The binder covers a broad surface of the gliding motility lipoprotein GldD from Cryomorphaceae: a face of beta strands, an adjoining helical stretch and several surrounding loops. It is a 63-residue minibinder that meets this surface with two helices and the loop between them. All structures and all effects on binding come from computational prediction, not from measurement.

Target sequence: MKHLSNYKTPFVFLCILFLYACGRETPVPKPVGYFRIDLPTPKYQHKSPDCPFEFDISEYSQLELIVDTAHPCWFNIAYPMINAKMYFTYKDVDGDLREFIEEAHGLAFEHQIKANKISTRKIENDSSKVYGLVYNLGGNVASPYQFYLTDSTNHFLRGSFYFNARPNPDSSKPALDYVRNDINRFIDSFVWK

Starting binder: SPARRQRKIEFAQDQIDFFRRALEEDDELDEDDDDNPYRLSPGRRKLFNEDIDWYERFIARHQ

A model of the two together, with the target as the first chain:
Amino acid sequence: MKHLSNYKTPFVFLCILFLYACGRETPVPKPVGYFRIDLPTPKYQHKSPDCPFEFDISEYSQLELIVDTAHPCWFNIAYPMINAKMYFTYKDVDGDLREFIEEAHGLAFEHQIKANKISTRKIENDSSKVYGLVYNLGGNVASPYQFYLTDSTNHFLRGSFYFNARPNPDSSKPALDYVRNDINRFIDSFVWK
Amino acid sequence: SPARRQRKIEFAQDQIDFFRRALEEDDELDEDDDDNPYRLSPGRRKLFNEDIDWYERFIARHQ
């Protein structure tokens, strides 16, 4: 029972064979990132859920309403074509919105301290009472687009865009440009109810 | 003020609930469907859990 050398010799050969097998890549018919993404001409559809807002989304996206009494009017916009999702949280705010926006901005910005670059764009539409900020997060970040919208009195909506997995670099820029246009359309069409 | 502190805690809790829901939705996906376009990668799941942890520590600091 002290002759463990014979046991180790076959085990070492097995490990070597696995290493040689790992050096040979076989095509996997399932991977999504190996084909060129051809994105369709943008088309938009109007959505008016039973919530204090309505807006336009891409016809190539899907509105996912979240049924949860603790979080009314939370939703997602799913992008199966580019393997991504935009997540939205909603809050009914009571009278102190300016202070809440400052707290939300400070909290979000502090959390994003590791982003390489942050550029912002202010949203200010006095006629529709749609106000907010769009964050464009540069570098190797998981959420390249974040934003919030408010009416300055009662409503706060925050959106965050994520790829579900790190995309191929050649695919990410066309997808990001496509999503940027969709976000602009969402904001430009946004109406409080 | 106490009201302002409570509002910060409430906002952080909403962020935790958001990320937990996103992870729960991913957990409910069919384990054998590797091609599901809604599935989160392990790296994305790790990032969401790090965000939850950050907000949990934020709440602990403000209680």

Every swap is made in the binder. Each mutant is built on, and compared with, the parent sequence, meaning the best design up to that point.

## Mutant 1: positions 11 and 41

The F11->Q + S41->T variant is predicted to bind the target less avidly than the parent sequence. In the parent, F11 of the first helix rests against target F100, A104 and L107, while loop residue S41 hydrogen bonds to the backbone of target N164 and lies against A165. Glutamine offers a polar amide to a hydrophobic patch, and threonine adds a branch close to the target backbone. Either could be costly, but the mutant cannot be placed reliably on the target, so its own contacts are unknown.

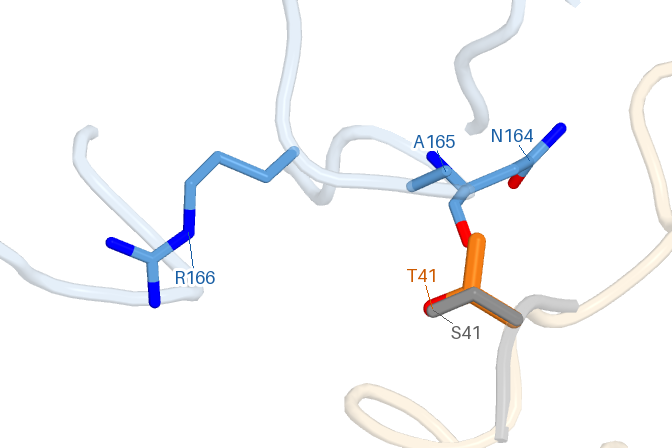
S41->T laid onto the parent's pose near target N164, A165 and R166, with the old side chain gray, the new one orange and target residues blue. In every panel, a dashed line is a polar contact in that particular model; some don't hold up in repeat predictions, and the text doesn't count them.

## Mutant 2: positions 25 and 54

In the E25->D + W54->D variant, predicted recognition of the target is poorer. Binder E25 hydrogen bonds to target N76 and forms a salt bridge with K85, despite the nearby negative charge of E64. W54, in the second helix, leans on target H111. The model settles on no clear arrangement for the mutant. Aspartate may be too short for the partners of position 25, and it has little of tryptophan's packing surface.

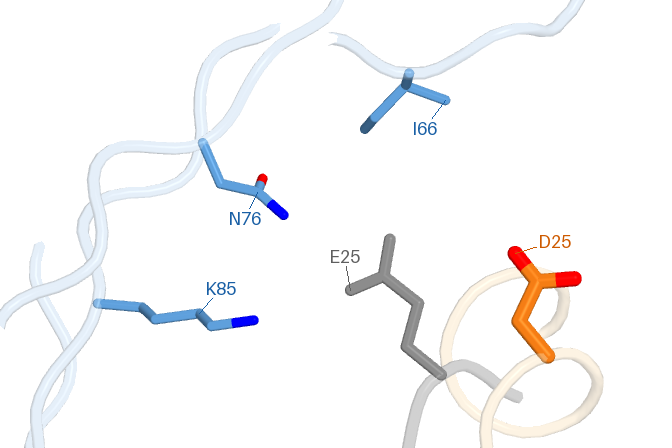
E25->D beside target I66, N76 and K85.

## Mutant 3: positions 35 and 41

Relative to the parent sequence, D35->Y + S41->L is predicted to disfavor complex formation. Binder D35 only grazes target K30, whereas S41 sits tight against N164. Leucine lacks serine's hydroxyl and needs more room. No dependable pose emerges, and although both swaps at position 41 enlarge it, neither is tested alone.

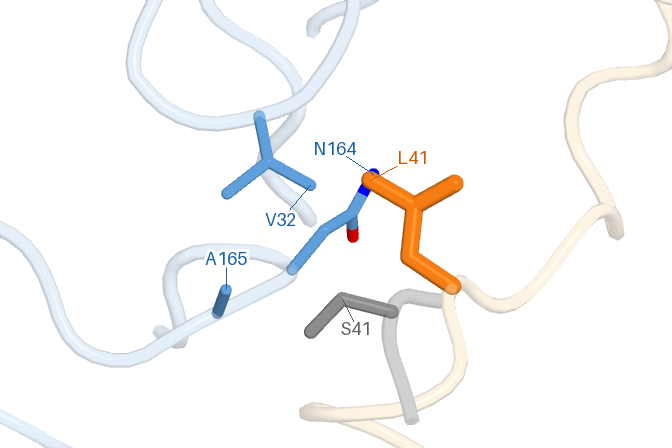
S41->L beside target V32, N164 and A165.

## Mutant 4: positions 38 and 51

Carrying Y38->H + D51->L, the modelled complex appears less stable than the parent's. Y38 reaches from the binder loop to lie on target A78 and P80 and hydrogen bond to Q62. D51 hydrogen bonds to target H111. Histidine has a shorter reach than tyrosine and leucine has no polar group, so both bonds are plausibly at risk, though the mutant's placement is too uncertain to tell.

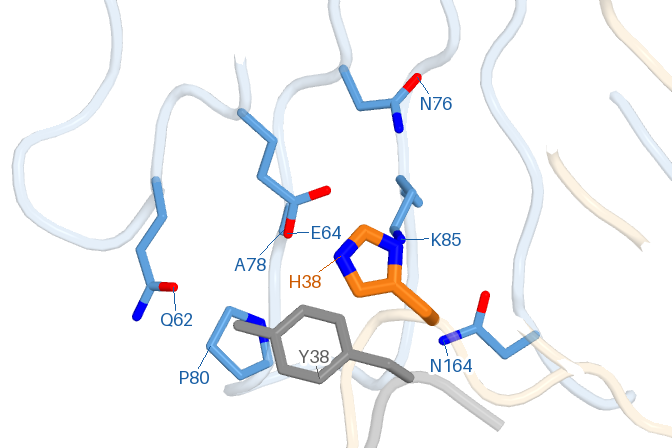
Y38->H laid onto the parent's pose, with target residues including Q62, A78 and P80.

## Mutant 5: positions 25 and 55

The E25->L + Y55->F variant is expected to bind less avidly than the parent sequence. Leucine avoids the like charge of target E64 but gives up the bonds to N76 and K85. Phenylalanine keeps the ring that Y55 sets against target L107 and drops its hydroxyl. Without a trustworthy model of the complex, the two effects cannot be separated.

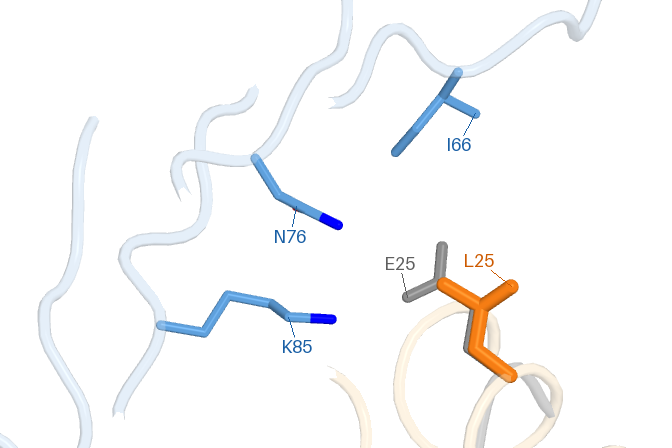
E25->L laid onto the parent's pose near target I66, N76 and K85.

## Mutant 6: position 4

With R4->D, computed recognition of the target is poorer. Near the start of the first helix, binder R4 forms salt bridges with target E99 and E103. The mutant finds no well-defined position on the target. A reasonable inference is that a negative charge is unwelcome beside these glutamates.

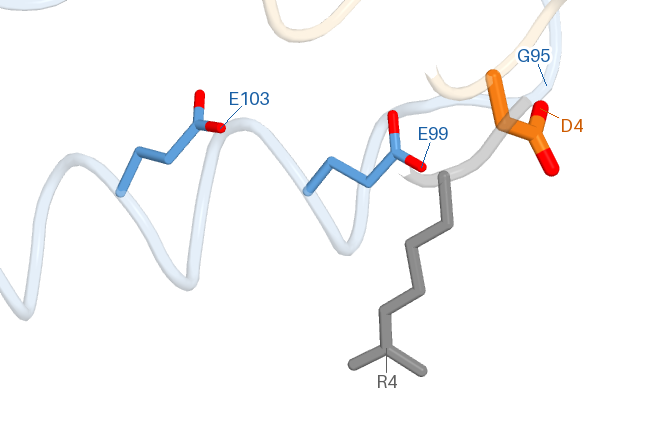
R4->D near target G95, E99 and E103.

## Mutant 7: position 10

In the model, E10->K seems to disfavor complex formation. Binder E10 makes only glancing contact with target K91, and the mutant yields no reliable pose. That contact explains little, but charges act at a distance, and a lysine here may be repelled by K91.

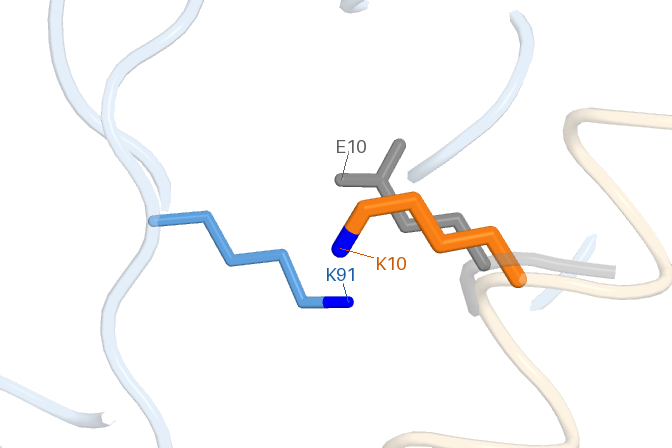
E10->K next to target K91.

## Mutant 8: positions 19 and 37

With F19->L + P37->M, the predicted complex is less stable than the parent's. Binder F19 just brushes target Y162. P37 nestles against target P80, and its backbone hydrogen bonds to N164. The swaps shrink a hydrophobic side chain and may loosen the loop, but the mutant's binding mode is unresolved and neither can be singled out.

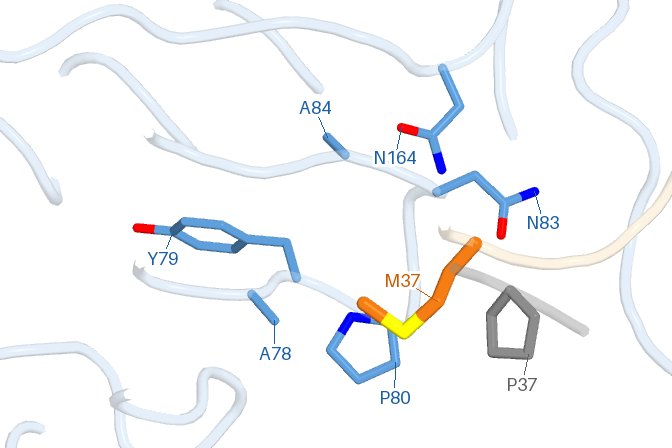
P37->M among target residues including P80, N83 and N164.

## Mutant 9: positions 21 and 54

The R21->Q + W54->E variant is predicted to bind less avidly than the parent sequence. The long side chain of binder R21 lies on target I66, and glutamine has less to offer there. At position 54, an acid again replaces the ring that covers target H111. Lost packing at either site is a possible cause, with no firm pose to confirm it.

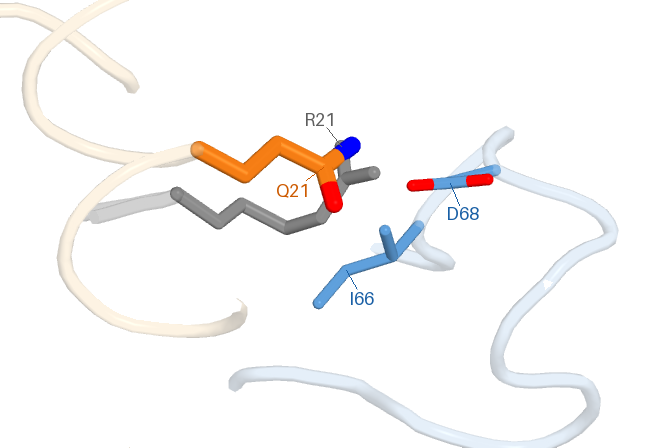
R21->Q near target I66 and D68.

## Mutant 10: positions 21 and 44

In the R21->M + R44->Q variant, modelled recognition is poorer. Methionine could in principle still cover target I66, though without a charge. Binder R44, in the second helix, lies against target A142 and N164 and hydrogen bonds to the backbone of F163, which the shorter glutamine may not reach. The model cannot position this mutant with confidence.

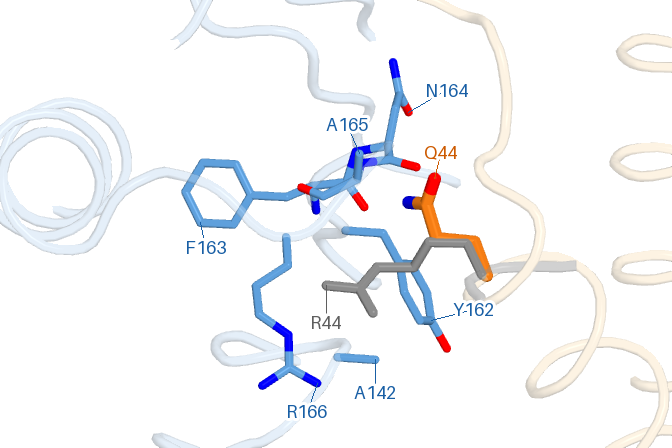
R44->Q laid onto the parent's pose, with target residues including A142, F163 and N164.

## Mutant 11: position 15

Relative to the parent sequence, Q15->E is predicted to strongly favor complex formation. Binder Q15 hardly meets target R158, whereas E15 forms a salt bridge with it and a hydrogen bond with Q112. Elsewhere, binder R44 gains contact with target A165, and Y55 with Q112. Glutamate is almost the same size as glutamine, so the gain probably comes from pairing a charge with the arginine on the strand face. This mutant becomes the parent sequence.

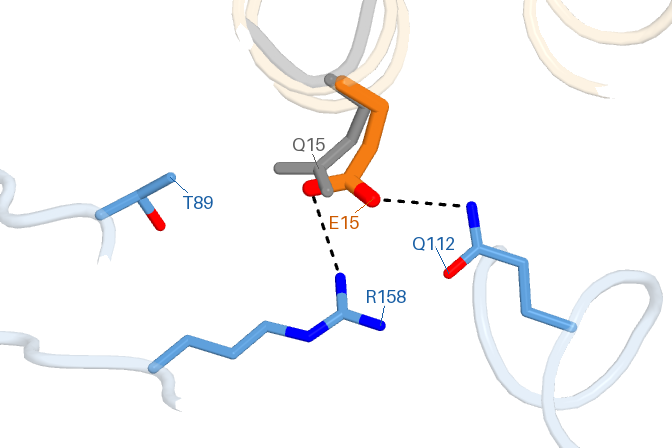
Q15->E with target T89, Q112 and R158.

## Mutant 12: position 54

Carrying W54->R, the computed complex appears far less stable than the parent's. W54 now covers target L107 and H111, while R54 only skims them and E110. The first helix feels the change too: binder R4 trades its salt bridge with target E103 for one with E102, and F11 loses A104. Together with the two acidic swaps, this suggests that position 54 needs a broad hydrophobic surface more than a charge of either sign. W54 stays.

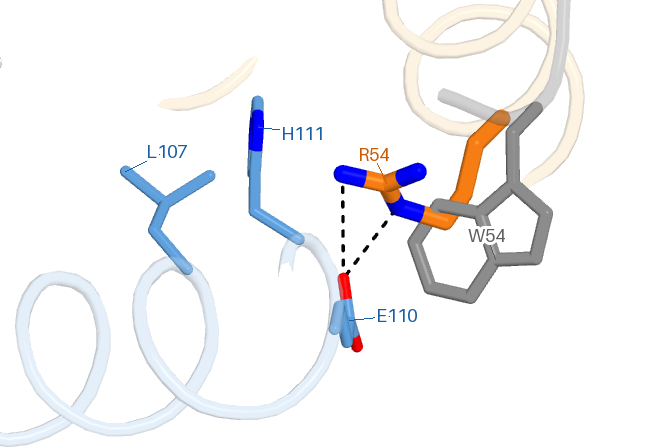
W54->R facing target L107, E110 and H111.

## Mutant 13: positions 4 and 37

The R4->P + P37->Q variant is predicted to bind more avidly than the parent sequence. Binder P4 gives up the salt bridge to target E103 and only lightly touches it. Q37 loses the packing on target P80 and the backbone bond to N164. These losses do not explain the gain, and neither swap can claim it alone. The arginine is evidently dispensable here, which fits the idea that R4->D suffers from its added negative charge. Both swaps are carried forward.

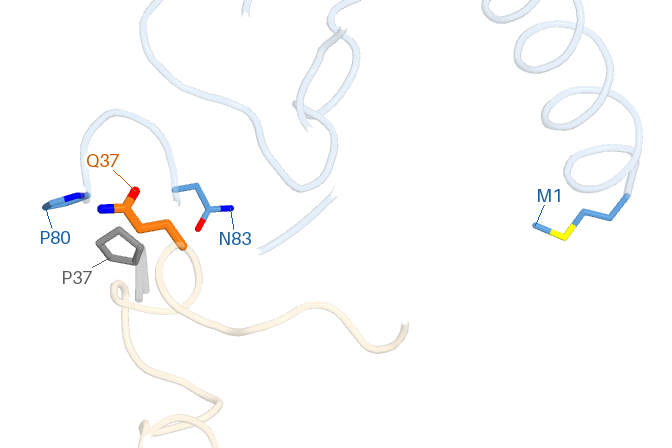
P37->Q near target M1, P80 and N83.

## Mutant 14: position 18

In the F18->Y variant, predicted recognition is far poorer. Binder F18 sits on target W74, Y87 and T89 on the strand face. Tyrosine adds only a hydroxyl, yet the model no longer finds a convincing complex. The site probably lacks room for the extra group, or buries it without a hydrogen bonding partner. The parent sequence is unchanged.

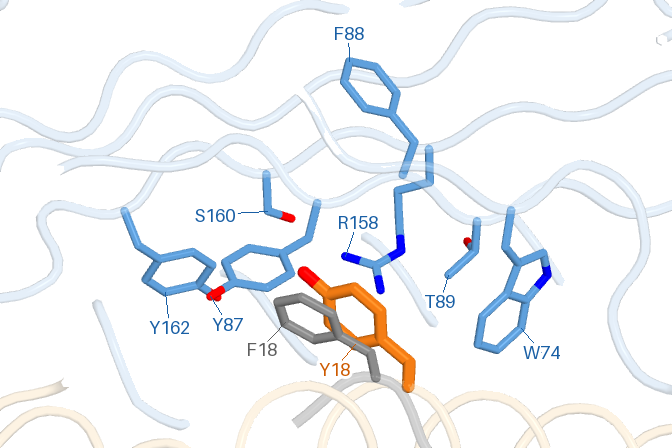
F18->Y among target residues including W74, Y87 and T89.

## Mutant 15: position 47

Relative to the parent sequence, L47->E seems to favor complex formation in the model. By now binder L47 makes only marginal contact with target A142 and Y162, whereas E47 forms a salt bridge with R166. Binder R7 also gains a hydrogen bond to the backbone of target D94, while R44 loses its packing on N164 and A165. The new charge pair apparently outweighs that loss, and E47 joins the parent sequence.

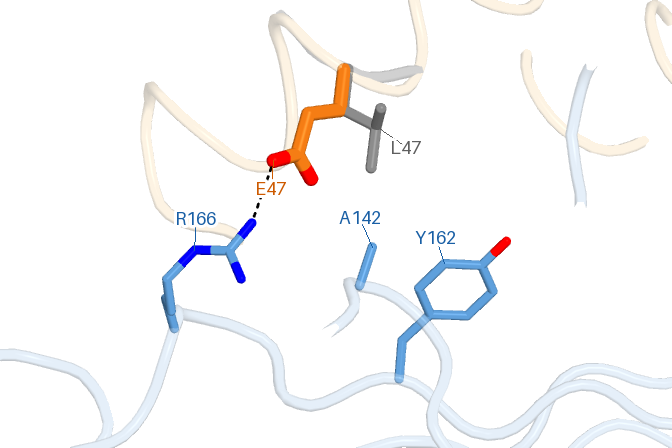
L47->E with target A142, Y162 and R166.

## Mutant 16: positions 15 and 50

Carrying E15->Q + E50->Y, the modelled complex appears much less stable than the parent's. Binder Q15 manages a hydrogen bond to target R158, but the salt bridge and the bond to Q112 are gone. Binder F19 and Y55 also slip off Q112, and P4 off E103. Position 50 has no lasting target contact with either side chain. Since mutant 11 isolates the opposite swap, losing E15 is the likely main cause. Neither swap is kept.

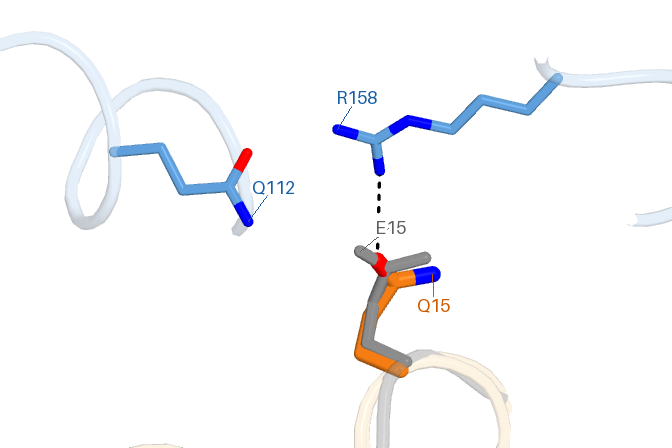
E15->Q facing target Q112 and R158.

## Mutant 17: positions 18 and 37

The F18->M + Q37->P variant is expected to bind more avidly than the parent sequence. Binder M18 covers the same target W74, Y87 and T89 as phenylalanine. Restoring P37 recovers the contact with target P80 and the backbone bond to N164, where Q37 holds nothing steadily. Binder D14, E15 and F19 also settle against target W74, R158 and Y162, respectively. Flexible, nonpolar methionine may fit where tyrosine does not, but the proline could equally supply the gain. Both swaps enter the parent sequence.

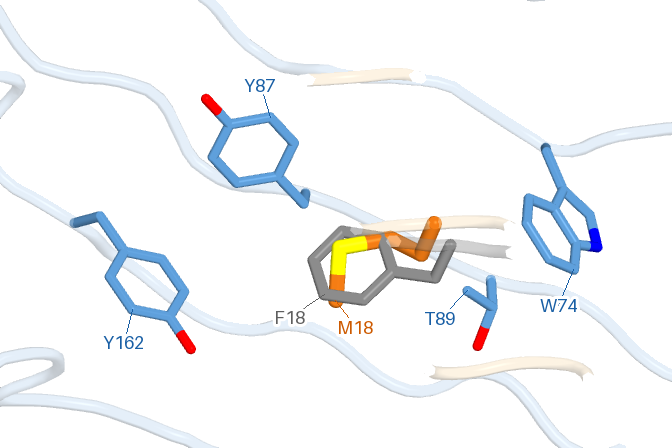
F18->M with target W74, Y87, T89 and Y162.

## Mutant 18: positions 7 and 10

In the R7->S + E10->Q variant, predicted recognition is intact, about level with the parent sequence. Binder S7 replaces a salt bridge to target E99 with a hydrogen bond and still touches F100 and E103. Q10 rests on target K91, which E10 only grazes. Unlike lysine at this position, glutamine brings no opposing charge. The swaps may each be neutral or may offset one another, and the parent sequence is retained.

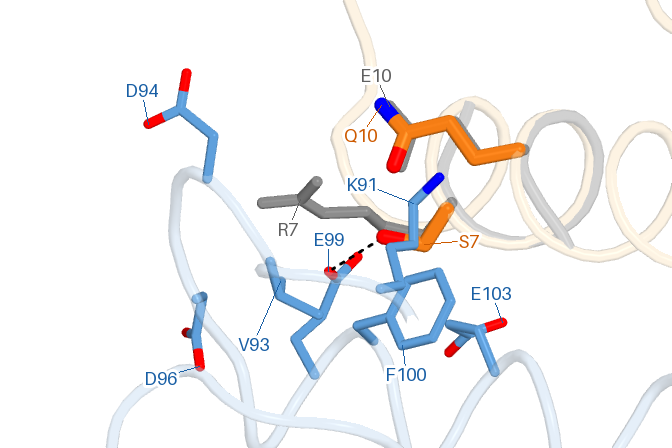
R7->S + E10->Q with target residues including K91, E99, F100 and E103.

## The final design

The best design is mutant 17, which differs from the start by R4->P + Q15->E + F18->M + L47->E. It is predicted to bind far better than the starting binder, with a confidently modelled interface.

Final binder: SPAPRQRKIEFAQDEIDMFRRALEEDDELDEDDDDNPYRLSPGRRKEFNEDIDWYERFIARHQ

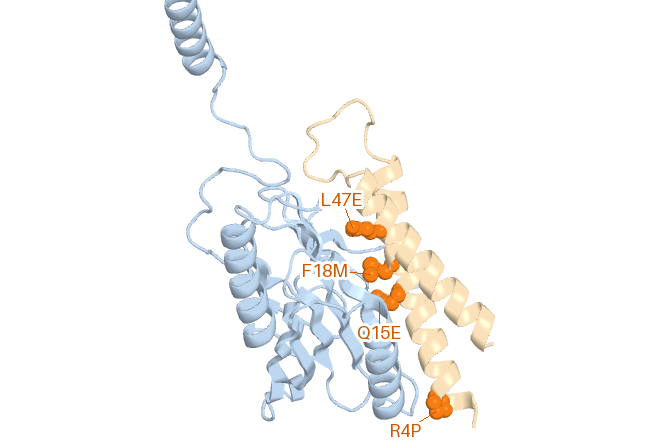
The whole final complex, with the target pale blue, the binder pale orange and the side chains that differ from the start as orange spheres.

## What the target wants

The predictions favor acidic side chains facing the target's arginines, above all binder E15 against R158 and Q112, and also E47 against R166. They favor a nonpolar residue at binder position 18, methionine or phenylalanine, over target W74, Y87 and T89, and tryptophan at 54 over L107 and H111.

The modelled interface also rests on binder F11 against target F100, A104 and L107, on R21 at I66 and D68, on E25 at N76 and K85, and on D51 and Y55 around H111. P37, Y38, S41 and R44 hold the region around target P80 and N164. These positions are tested only in paired swaps, so their individual needs are less certain.

The predictions disfavor tyrosine at binder position 18, a charged residue at 54, a return to glutamine at 15, aspartate at 4 and lysine at 10. Positions 4, 7 and 10 accept the uncharged residues tried in paired swaps, so at that end of the first helix, avoiding repulsion appears to matter more than keeping every salt bridge.